An arginine on a helix of the target, a MerR regulatory protein from Actinomycetes, stood out at this binding site: both chains of the starting antibody Fv touched it.

Target sequence: MTERTRGVFAISVAADMVAMQIQNLRVYERRGLVDPDRTAGGTRLYSPADIDRLHRIRDLLAAGLNLAGIAEVLRLEDRVRRLEGEVERLRGRRTP

Starting heavy chain (HC) and light chain (LC): VH: QVQLVQSGAEVKKPGASVKVSCKASGYTFTNYYINWMRQAPGQGLEWMGWIDSKNGETTYADKFQGRVTFTLDTSISTAYMELSRLRSDDTAVYYCARAFRGSYSNEADKWGQGTLVTVSS VL: DVVMTQSPLSLPVTLGQPASISCRSSQSLENKYGISLLHWYLQKPGQSPQLLIYLASRRGWGVPDRFSGSGSGTDFTLKISRVEAEDVGVYYCMQALQSPSTFGQGTKLEIK

Folding the sequences together gives this model.
């Protein structure tokens, strides 16, 4: 089982994985759109989930949103995901 | 809504120049490169180059170096392509297309409607 | 220049059936971390091209999930799981790793 939220990629690797410039990843972190792990030495480590989020940011930019709008969409999407999980848990509670 | 609207069709003689405009709306113009492509009648697509809409830096395909110039007017969110010393094989539909400036992969996610340039004697 | 070769160049398909288009490059399209800078476009009759797939396998915004892209390095495939009438047009692959960016010759998809 893969820990999708565990940081494994340095910023330069993450940037190339999404074909983005490093400074854009730093902007997104500063704006709270992505929150990578850090090593004890302070080095950023991006997870597989962080890579998916960077692609999502790219899609929302292509739709014409600015970063403030993207932040709101991402917050709402996270909230919907949490609520959908709660509904599924409440509906599907059964002994395996 | 994101749009790129190009200037109308042109008919030119060999040796002349043509300047095609591409007006952007619905997004922050300086966040995107503008690519220029062309498509000769019945043929495939050919990349001509691109311009950085923020700083005006250009890259031209070698085939067009010395004949093509890309320029901007950022105050009206418009890019221009001028092709000089036209010849009959420059007859094509010319397209502008944007690609996100924060990316180096140059995927053109929105295209203008195209501008037919006909070069005939 | 990187040469992009598509096959087939003409693809008649029955409505509702799958379709597959191949694209080959004369050299690897991978960046240093193994991501291929290869995109797919559809040009419907009388229209400008539209983005379908970027970075070999990612769908563009608003693109139906019946479209998928795969492959890496020099060999790439676009698949349509069930062809619809609105899928008619010419499909182009494009590489964006090396300047100048170059396109394949196009694959004309038709309903037979």
């Amino acid at each position: 089982m893969t820990e999708r939220t565990r940081g494994v990629f340095a910023i330069s690797v993450a940037a190339d994985m999404v074909a983005m410039q490093i400074q854009n990843l730093r902007v997104y972190e500063r704006r709270g759109l992505v929150d990578p792990d850090r090593t004890a030495g302070g080095t950023r480590l991006y997870s597989p989930a962080d890579i998916d989020r960077l692609h999502r940011i790219r899609d929302l930019l292509a739709a014409g949103l600015n970063l403030a709008g993207i932040a709101e969409v991402l917050r709402l999407e996270d909230r919907v995901r949490r609520l959908e999980g709660e509904v599924e848990r409440l509906r599907g509670r059964r002994t395996p | 809504q994101v749009q790129l609207v190009q200037s109308g069709a042109e008919v030119k003689k060999p040796g002349a120049s043509v300047k095609v405009s591409c007006k952007a709306s619905g997004y922050t113009f300086t966040n995107y490169y503008i690519n220029w492509m062309r498509q000769a009648p019945g043929q495939g697509l050919e990349w001509m180059g691109w311009i950085d809409s923020k700083n005006g830096e250009t890259t031209y395909a070698d085939k067009f170096q010395g004949r093509v110039t890309f320029t901007l007017d950022t105050s009206i969110s418009t890019a221009y392509m001028e092709l000089s010393r036209l010849r009959s094989d420059d007859t094509a539909v010319y397209y502008c297309a944007r690609a996100f400036r924060g990316s180096y992969s140059n995927e053109a996610d929105k295209w203008g409607q195209g501008t037919l340039v006909t070069v005939s004697s | 220049d990187v040469v992009m070769t598509q096959s087939p160049l003409s693809l008649p398909v029955t409505l509702g059936q799958p379709a597959s288009i191949s694209c080959r490059s004369s050299q690897s399209l991978e960046n240093k971390y193994g991501i291929s800078l290869l995109h797919w476009y559809l040009q419907k009759p009388g229209q400008s091209p539209q983005l379908l797939i970027y970075l070999a396998s990612r769908r563009g915004w608003g693109v139906p999930d019946r479209f998928s892209g795969s492959g890496s390095g020099t060999d790439f495939t676009l698949k349509i799981s069930r062809v619809e009438a609105e899928d008619v047009g010419v499909y182009y692959c494009m590489q964006a790793l090396q300047s100048p960016s170059t396109f394949g010759q196009g694959t004309k998809l038709e309903i037979k």

That arginine was R58. The site also included a helical stretch around D16 and a loop running from A19 to Q21. Binder residues carry HC or LC throughout, unprefixed residues belong to the target, and numbering is sequential along each chain. However plausible, all structures and binding effects here were computed, not measured. A script chose the swaps, making each candidate from the running best.

## Candidate 1: HC Y104L

HC Y104, in CDR-H3, hydrogen-bonded to D16, lay against D16, A19 and M20, and shared a backbone hydrogen bond with A19. The swap to leucine was flagged for a predicted affinity loss. No reliable pose emerged, though losing the hydroxyl and the ring's broad surface may have mattered in this setting.

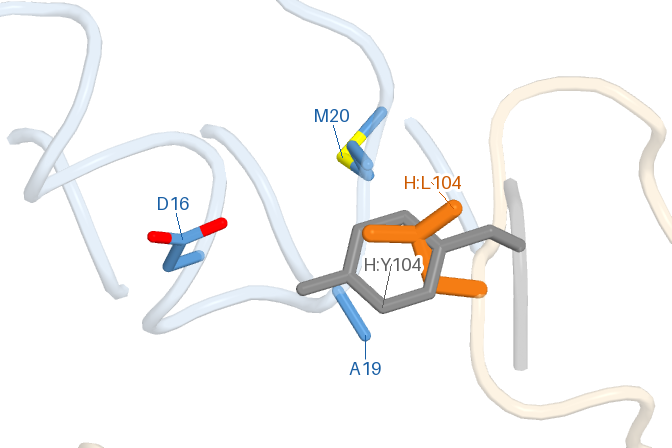
HC Y104L is shown with D16, A19 and M20, with the old side chain gray, the new one orange and target residues blue. Dashes in these pictures mark polar contacts in a single prediction; the description keeps to bonds found in a majority of the models.

## Candidate 2: HC Y32T and LC R58T

HC Y32, in CDR-H1, hydrogen-bonded to the L61 backbone, while LC R58, in CDR-L2, rested against H55 and hydrogen-bonded to it. The double mutant was expected to bind less avidly than the running best. Its placement was uncertain. Threonine may have been too short at either position.

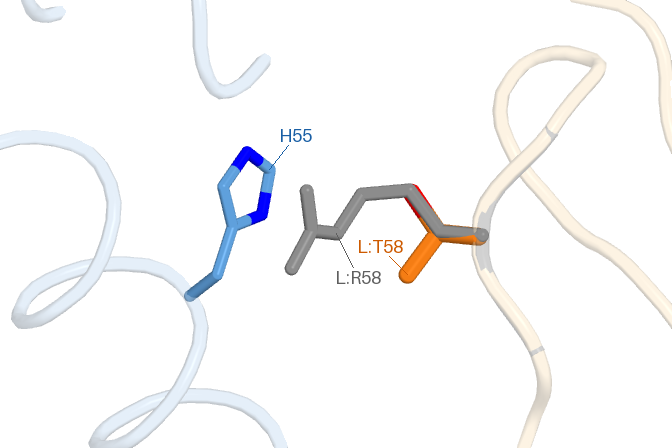
LC R58T is shown near H55, overlaid on the earlier pose.

## Candidate 3: HC S103D and HC E107D

In CDR-H3, HC S103 hydrogen-bonded to the A19 backbone and target R58, and HC E107 formed a salt bridge with that arginine. Benchmarked against the running best, the variant ranked lower for predicted binding. There was no dependable pose. Extra negative charge beside an arginine can look attractive, but aspartate lacks both serine's hydrogen-bond donor and glutamate's reach.

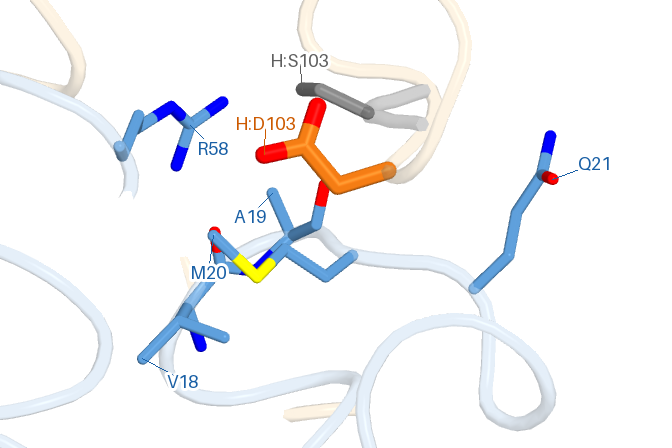
HC S103D is overlaid on the earlier pose near A19, Q21 and target R58.

## Candidate 4: LC R58L

This swap replaced the arginine that lay against H55 and hydrogen-bonded to it. The binder was predicted to underperform the running best. Its contacts could not be assigned, but leucine's side chain cannot hydrogen-bond, suggesting that nonpolar bulk was a poor substitute for a long arm with a polar tip.

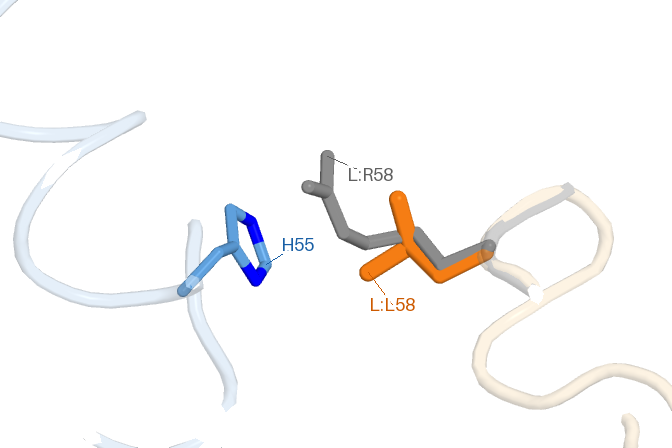
LC R58L is shown beside H55, using the earlier pose.

## Candidate 5: LC Y33Q

LC Y33, in CDR-L1, sat against helix residues V13 and D16. Given glutamine there, the model expected improved binding. LC Q33 kept both contacts and added M17, perhaps because a slim, flexible side chain followed the helix surface better than a rigid ring. This became the running best.

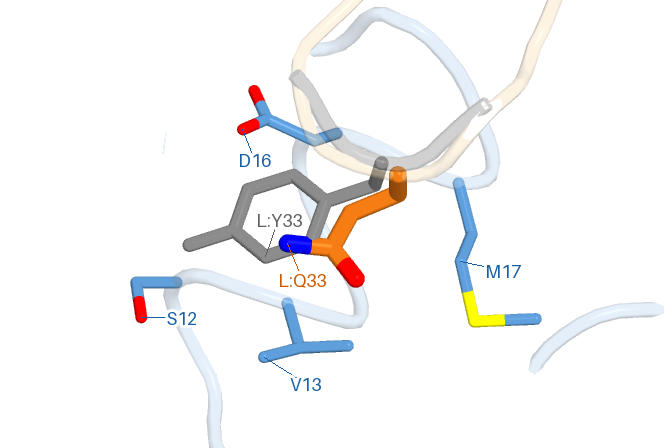
LC Y33Q is shown with S12, V13, D16 and M17.

## Candidate 6: HC G102Y and LC R58K

HC G102, in CDR-H3, made a backbone-to-backbone hydrogen bond with Q21, and LC R58 engaged H55. When binding was computed, the result was a large loss relative to the running best. No trustworthy pose was found. Tyrosine may have crowded the loop, or lysine may have failed to reproduce arginine's contacts; the effects could not be separated.

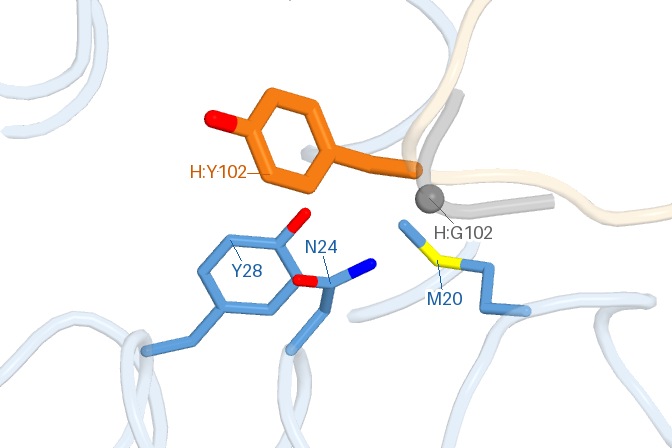
HC G102Y is shown with M20, N24 and Y28.

## Candidate 7: HC S105W

In the running best, HC S105 of CDR-H3 only grazed A19 and target R58. Tryptophan drew a flag for a large predicted affinity loss. The variant could not be placed reliably, and the likeliest explanation was lack of room. A residue that makes little contact does not necessarily border an empty pocket.

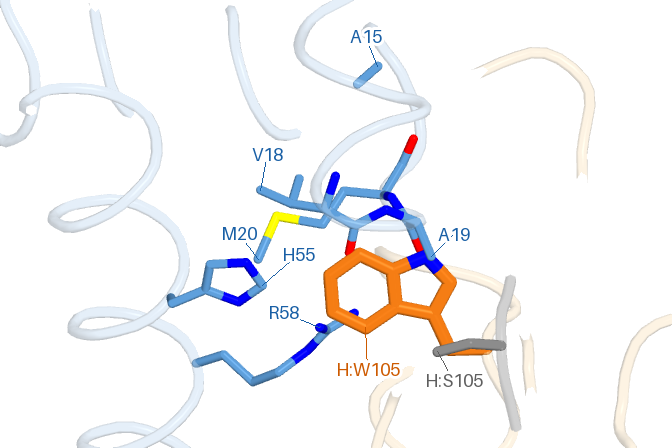
HC S105W is laid onto the earlier pose near A19, H55 and target R58.

## Candidate 8: HC F100L and HC Y104L

In CDR-H3, HC F100 leaned on L61, while HC Y104 hydrogen-bonded to D16 and the A19 backbone and covered A19 and M20. The double mutant was expected to bind more avidly than the running best, and both swaps were kept.

The leucines preserved those contacts except the D16 bond. Nearby, HC R101 gained a backbone hydrogen bond to N24, and HC S103 lost its bond to A19, suggesting that the loop had resettled. Since HC Y104L alone had hurt in candidate 1, its effect apparently depended on its surroundings, which now included HC L100 and LC Q33.

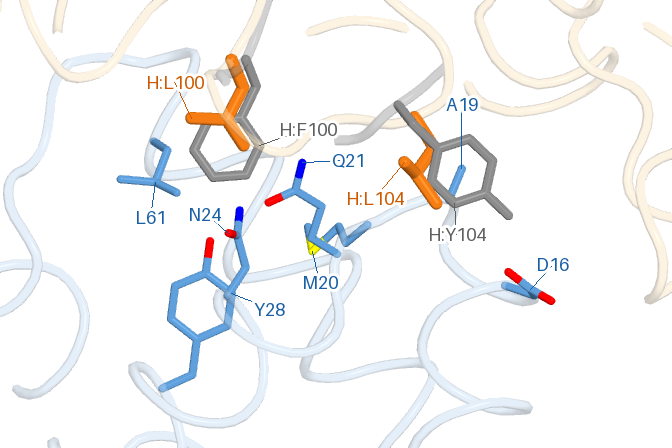
HC F100L and HC Y104L are shown with target residues including D16, A19, M20, N24 and L61.

## Candidate 9: LC Q33Y

LC Q33, touching V13, D16 and M17, was returned to tyrosine. Set against the running best, the variant ranked far lower for predicted binding. Tyrosine retained V13 and D16 but lost M17. This mirrored candidate 5 and supported the idea that glutamine fitted this helix better.

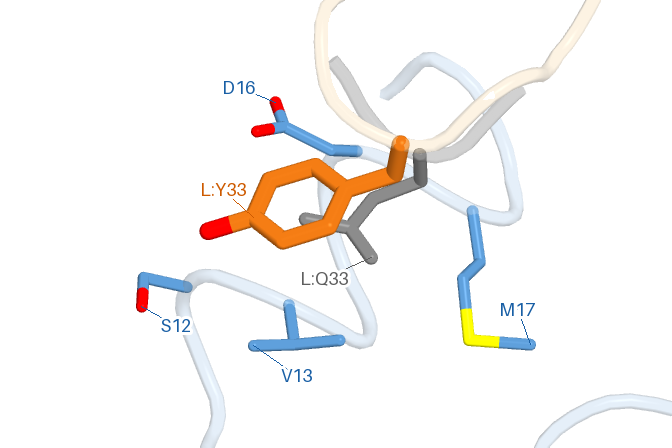
LC Q33Y is shown beside S12, V13, D16 and M17.

## Candidate 10: HC L104F

HC L104 nestled against A19 and M20 and shared a backbone bond with A19. With phenylalanine, the binder was predicted to fall far short of the running best. Those contacts all persisted, and HC S103 even regained its A19 bond, so the contacts did not explain the loss. Leucine's branched shape may have suited this version of the loop better.

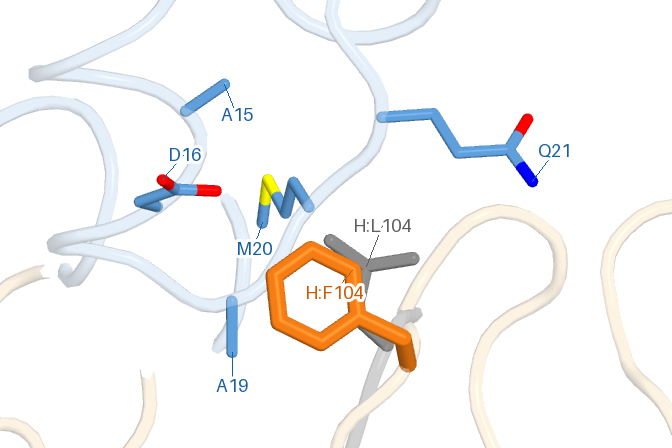
HC L104F is shown with A15, D16, A19, M20 and Q21.

## Candidate 11: LC L55G

LC L55, in CDR-L2, rested on A19. Given glycine instead, the model expected diminished binding. LC G55 made no lasting target contact. Removing the side chain probably took nonpolar cover away from the A19 methyl group, and may also have loosened the CDR.

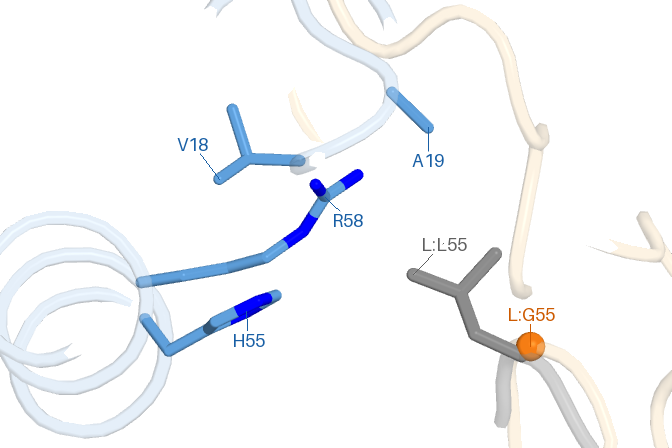
LC L55G is shown with V18, A19, H55 and target R58.

## Candidate 12: HC G102H and LC L55Y

HC G102 bonded to the Q21 backbone, and LC L55 touched A19. Computed binding for the pair of swaps showed a large loss relative to the running best. No convincing pose emerged. Either ring could have crowded the target loop, and glycine also permits backbone angles that other residues adopt poorly.

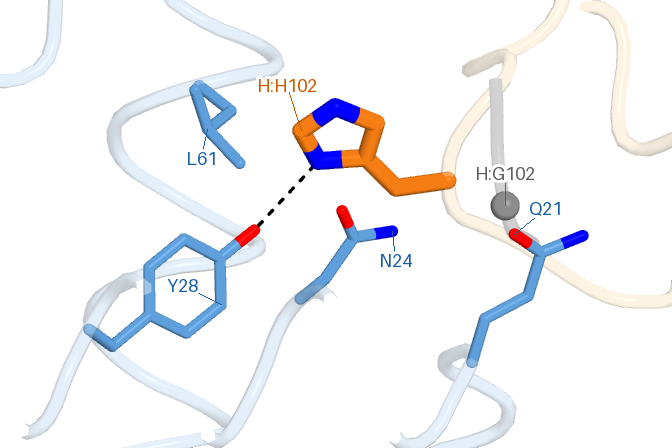
HC G102H is shown with Q21, N24, Y28 and L61.

## Candidate 13: LC Y54L

LC Y54, a framework residue, pressed against target R58 and hydrogen-bonded to D59. The swap was flagged for a predicted affinity gain and carried forward. LC L54 only brushed target R58, while HC E107 gained packing against that arginine and HC S103 lost its hydrogen bond to it. The contacts offered no clear explanation, though a smaller neighbour may have let the arginine settle against its salt-bridge partner.

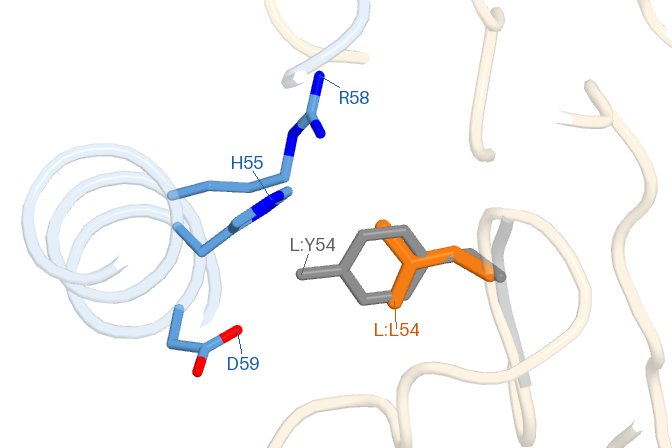
LC Y54L is shown with target H55, R58 and D59.

## Candidate 14: HC R101K and HC S103R

HC R101 made a backbone hydrogen bond to N24, and HC S103 lightly touched A19, N24 and target R58. The mutant was expected to bind far less avidly than the running best. Its pose was unresolved. A bulky positive side chain near target R58 seemed the likelier problem, but the lysine could not be cleared of blame.

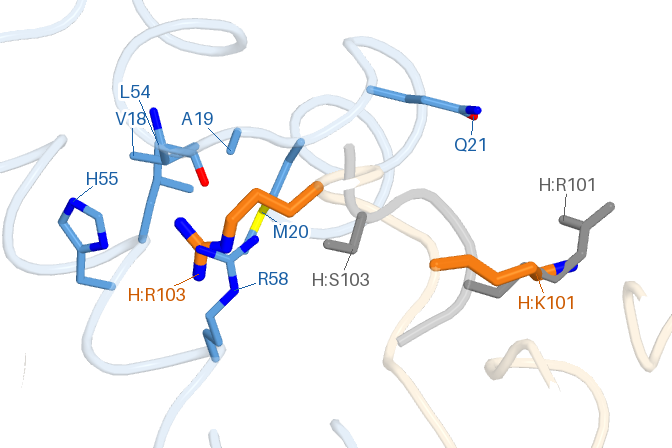
HC R101K and HC S103R are overlaid on the earlier pose near A19, Q21 and target R58.

## Candidate 15: HC A108I and LC A96G

Neither HC A108, in CDR-H3, nor LC A96, in CDR-L3, touched the target consistently. Compared with the running best, the variant ranked higher for predicted binding and replaced it.

The new residues made no stable target contact either. HC Y32 gained a hydrogen bond to the A62 backbone, while packing was lost between HC L100 and L61, HC E107 and target R58, and HC D109 and A62. The benefit was presumably indirect, perhaps through loop positioning, and could not be credited to either swap alone.

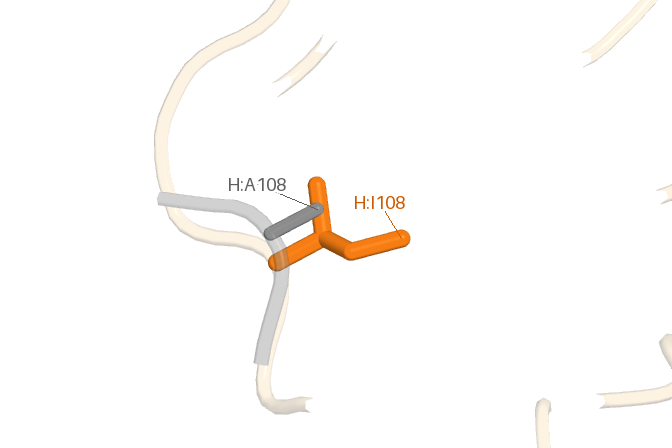
HC A108I is shown with no target residue near enough to draw.

## Candidate 16: LC Q33Y and LC R58F

LC Q33 spanned V13, D16 and M17, and LC R58 still bonded to H55. Given these two aromatic replacements, the model expected greatly diminished binding. The new contacts were uncertain. LC Q33Y had already been costly alone, so the contribution of phenylalanine, which lacks arginine's polar tip, remained unknown.

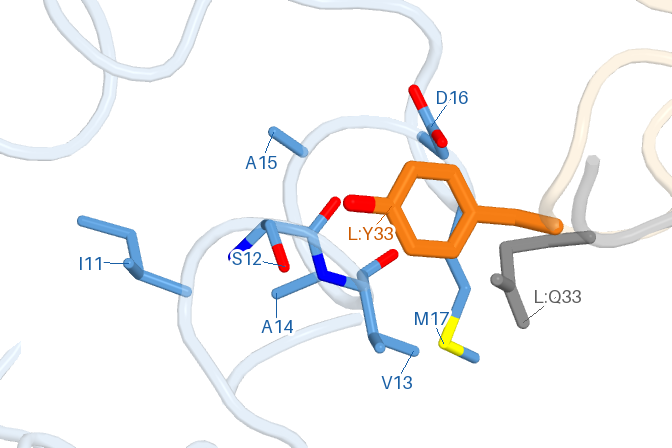
LC Q33Y is laid onto the earlier pose beside target residues I11 through M17.

## Candidate 17: HC E107W

HC E107 held the salt bridge to target R58. When binding was modelled with tryptophan there, the result was a large loss relative to the running best. The ring lay against the arginine, and HC L100 regained contact with L61, but this packing apparently could not replace the pairing of opposite charges.

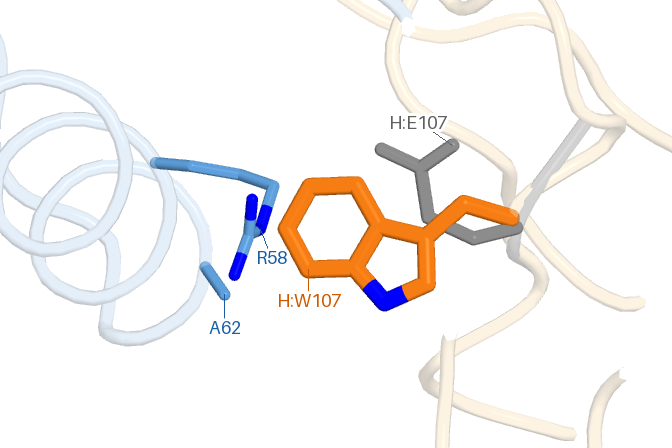
HC E107W is shown with target R58 and A62.

## Candidate 18: LC L54Y and LC R58N

LC L54 by now rested against target R58, while LC R58 lay on H55 and hydrogen-bonded to it. The swaps were flagged for a large predicted affinity loss. LC Y54 hydrogen-bonded to H55, which LC N58 scarcely reached. HC Y32 lost its A62 bond, LC Q33 its M17 contact and LC W61 its D59 contact, suggesting a shift across the interface.

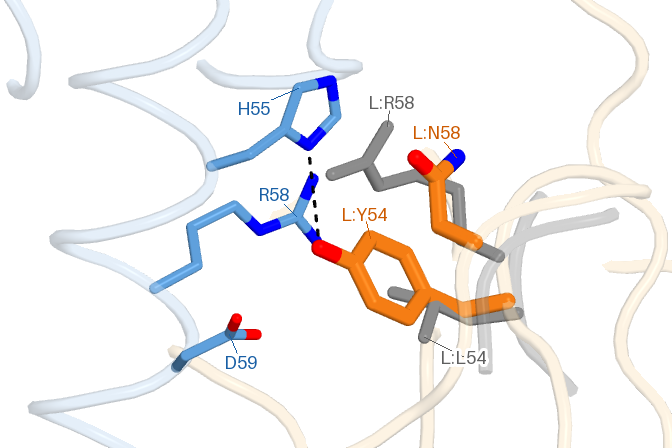
LC L54Y and LC R58N are shown with target H55, R58 and D59.

## The overall best and what the target favored

Candidate 15 was the overall best, with far better predicted binding than the start and a confidently modelled interface. It carried HC F100L, HC Y104L, HC A108I, LC Y33Q, LC Y54L and LC A96G.

Final sequences: VH: QVQLVQSGAEVKKPGASVKVSCKASGYTFTNYYINWMRQAPGQGLEWMGWIDSKNGETTYADKFQGRVTFTLDTSISTAYMELSRLRSDDTAVYYCARALRGSLSNEIDKWGQGTLVTVSS VL: DVVMTQSPLSLPVTLGQPASISCRSSQSLENKQGISLLHWYLQKPGQSPQLLILLASRRGWGVPDRFSGSGSGTDFTLKISRVEAEDVGVYYCMQGLQSPSTFGQGTKLEIK

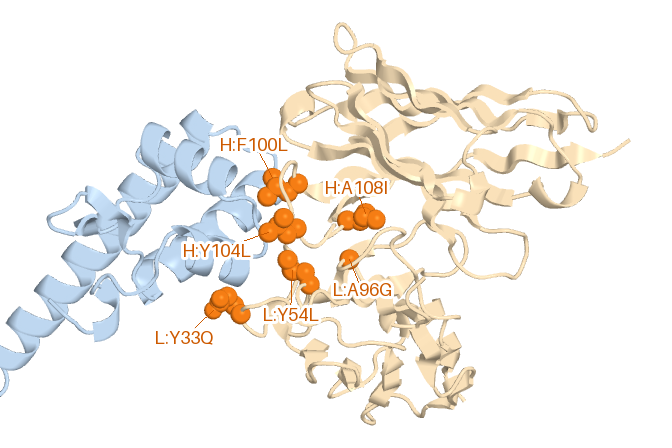
The final complex is shown with the target pale blue, the binder pale orange and side chains changed from the start as orange spheres.

On the helix bearing target R58, the predictions favored long, charged partners: glutamate at HC 107 for the salt bridge and arginine at LC 58 for H55. Leucine was preferred to tyrosine at LC 54. HC Y32 and HC R98 supplied hydrogen bonds to the backbone around L61 and A62, and LC W61 covered D59 and A63.

Along V13 to Q21, they favored modest side chains: glutamine at LC 33, leucine at LC 55, and leucine at HC 104 when accompanied by HC L100 and LC Q33. HC G102 and HC L104 held the target loop through backbone hydrogen bonds. Away from direct contact, HC I108 and LC G96 were favored as a pair.

The predictions argued against giving up the salt bridge, replacing LC R58, stripping the side chain from LC 55 or putting tryptophan at HC 105. Bulk at HC 102 and charge at HC 103 also looked unfavorable, although both were tried only alongside other swaps. Every candidate that introduced an aromatic ring fared worse, so this site appeared to reward fit and well-placed polar groups more than added size.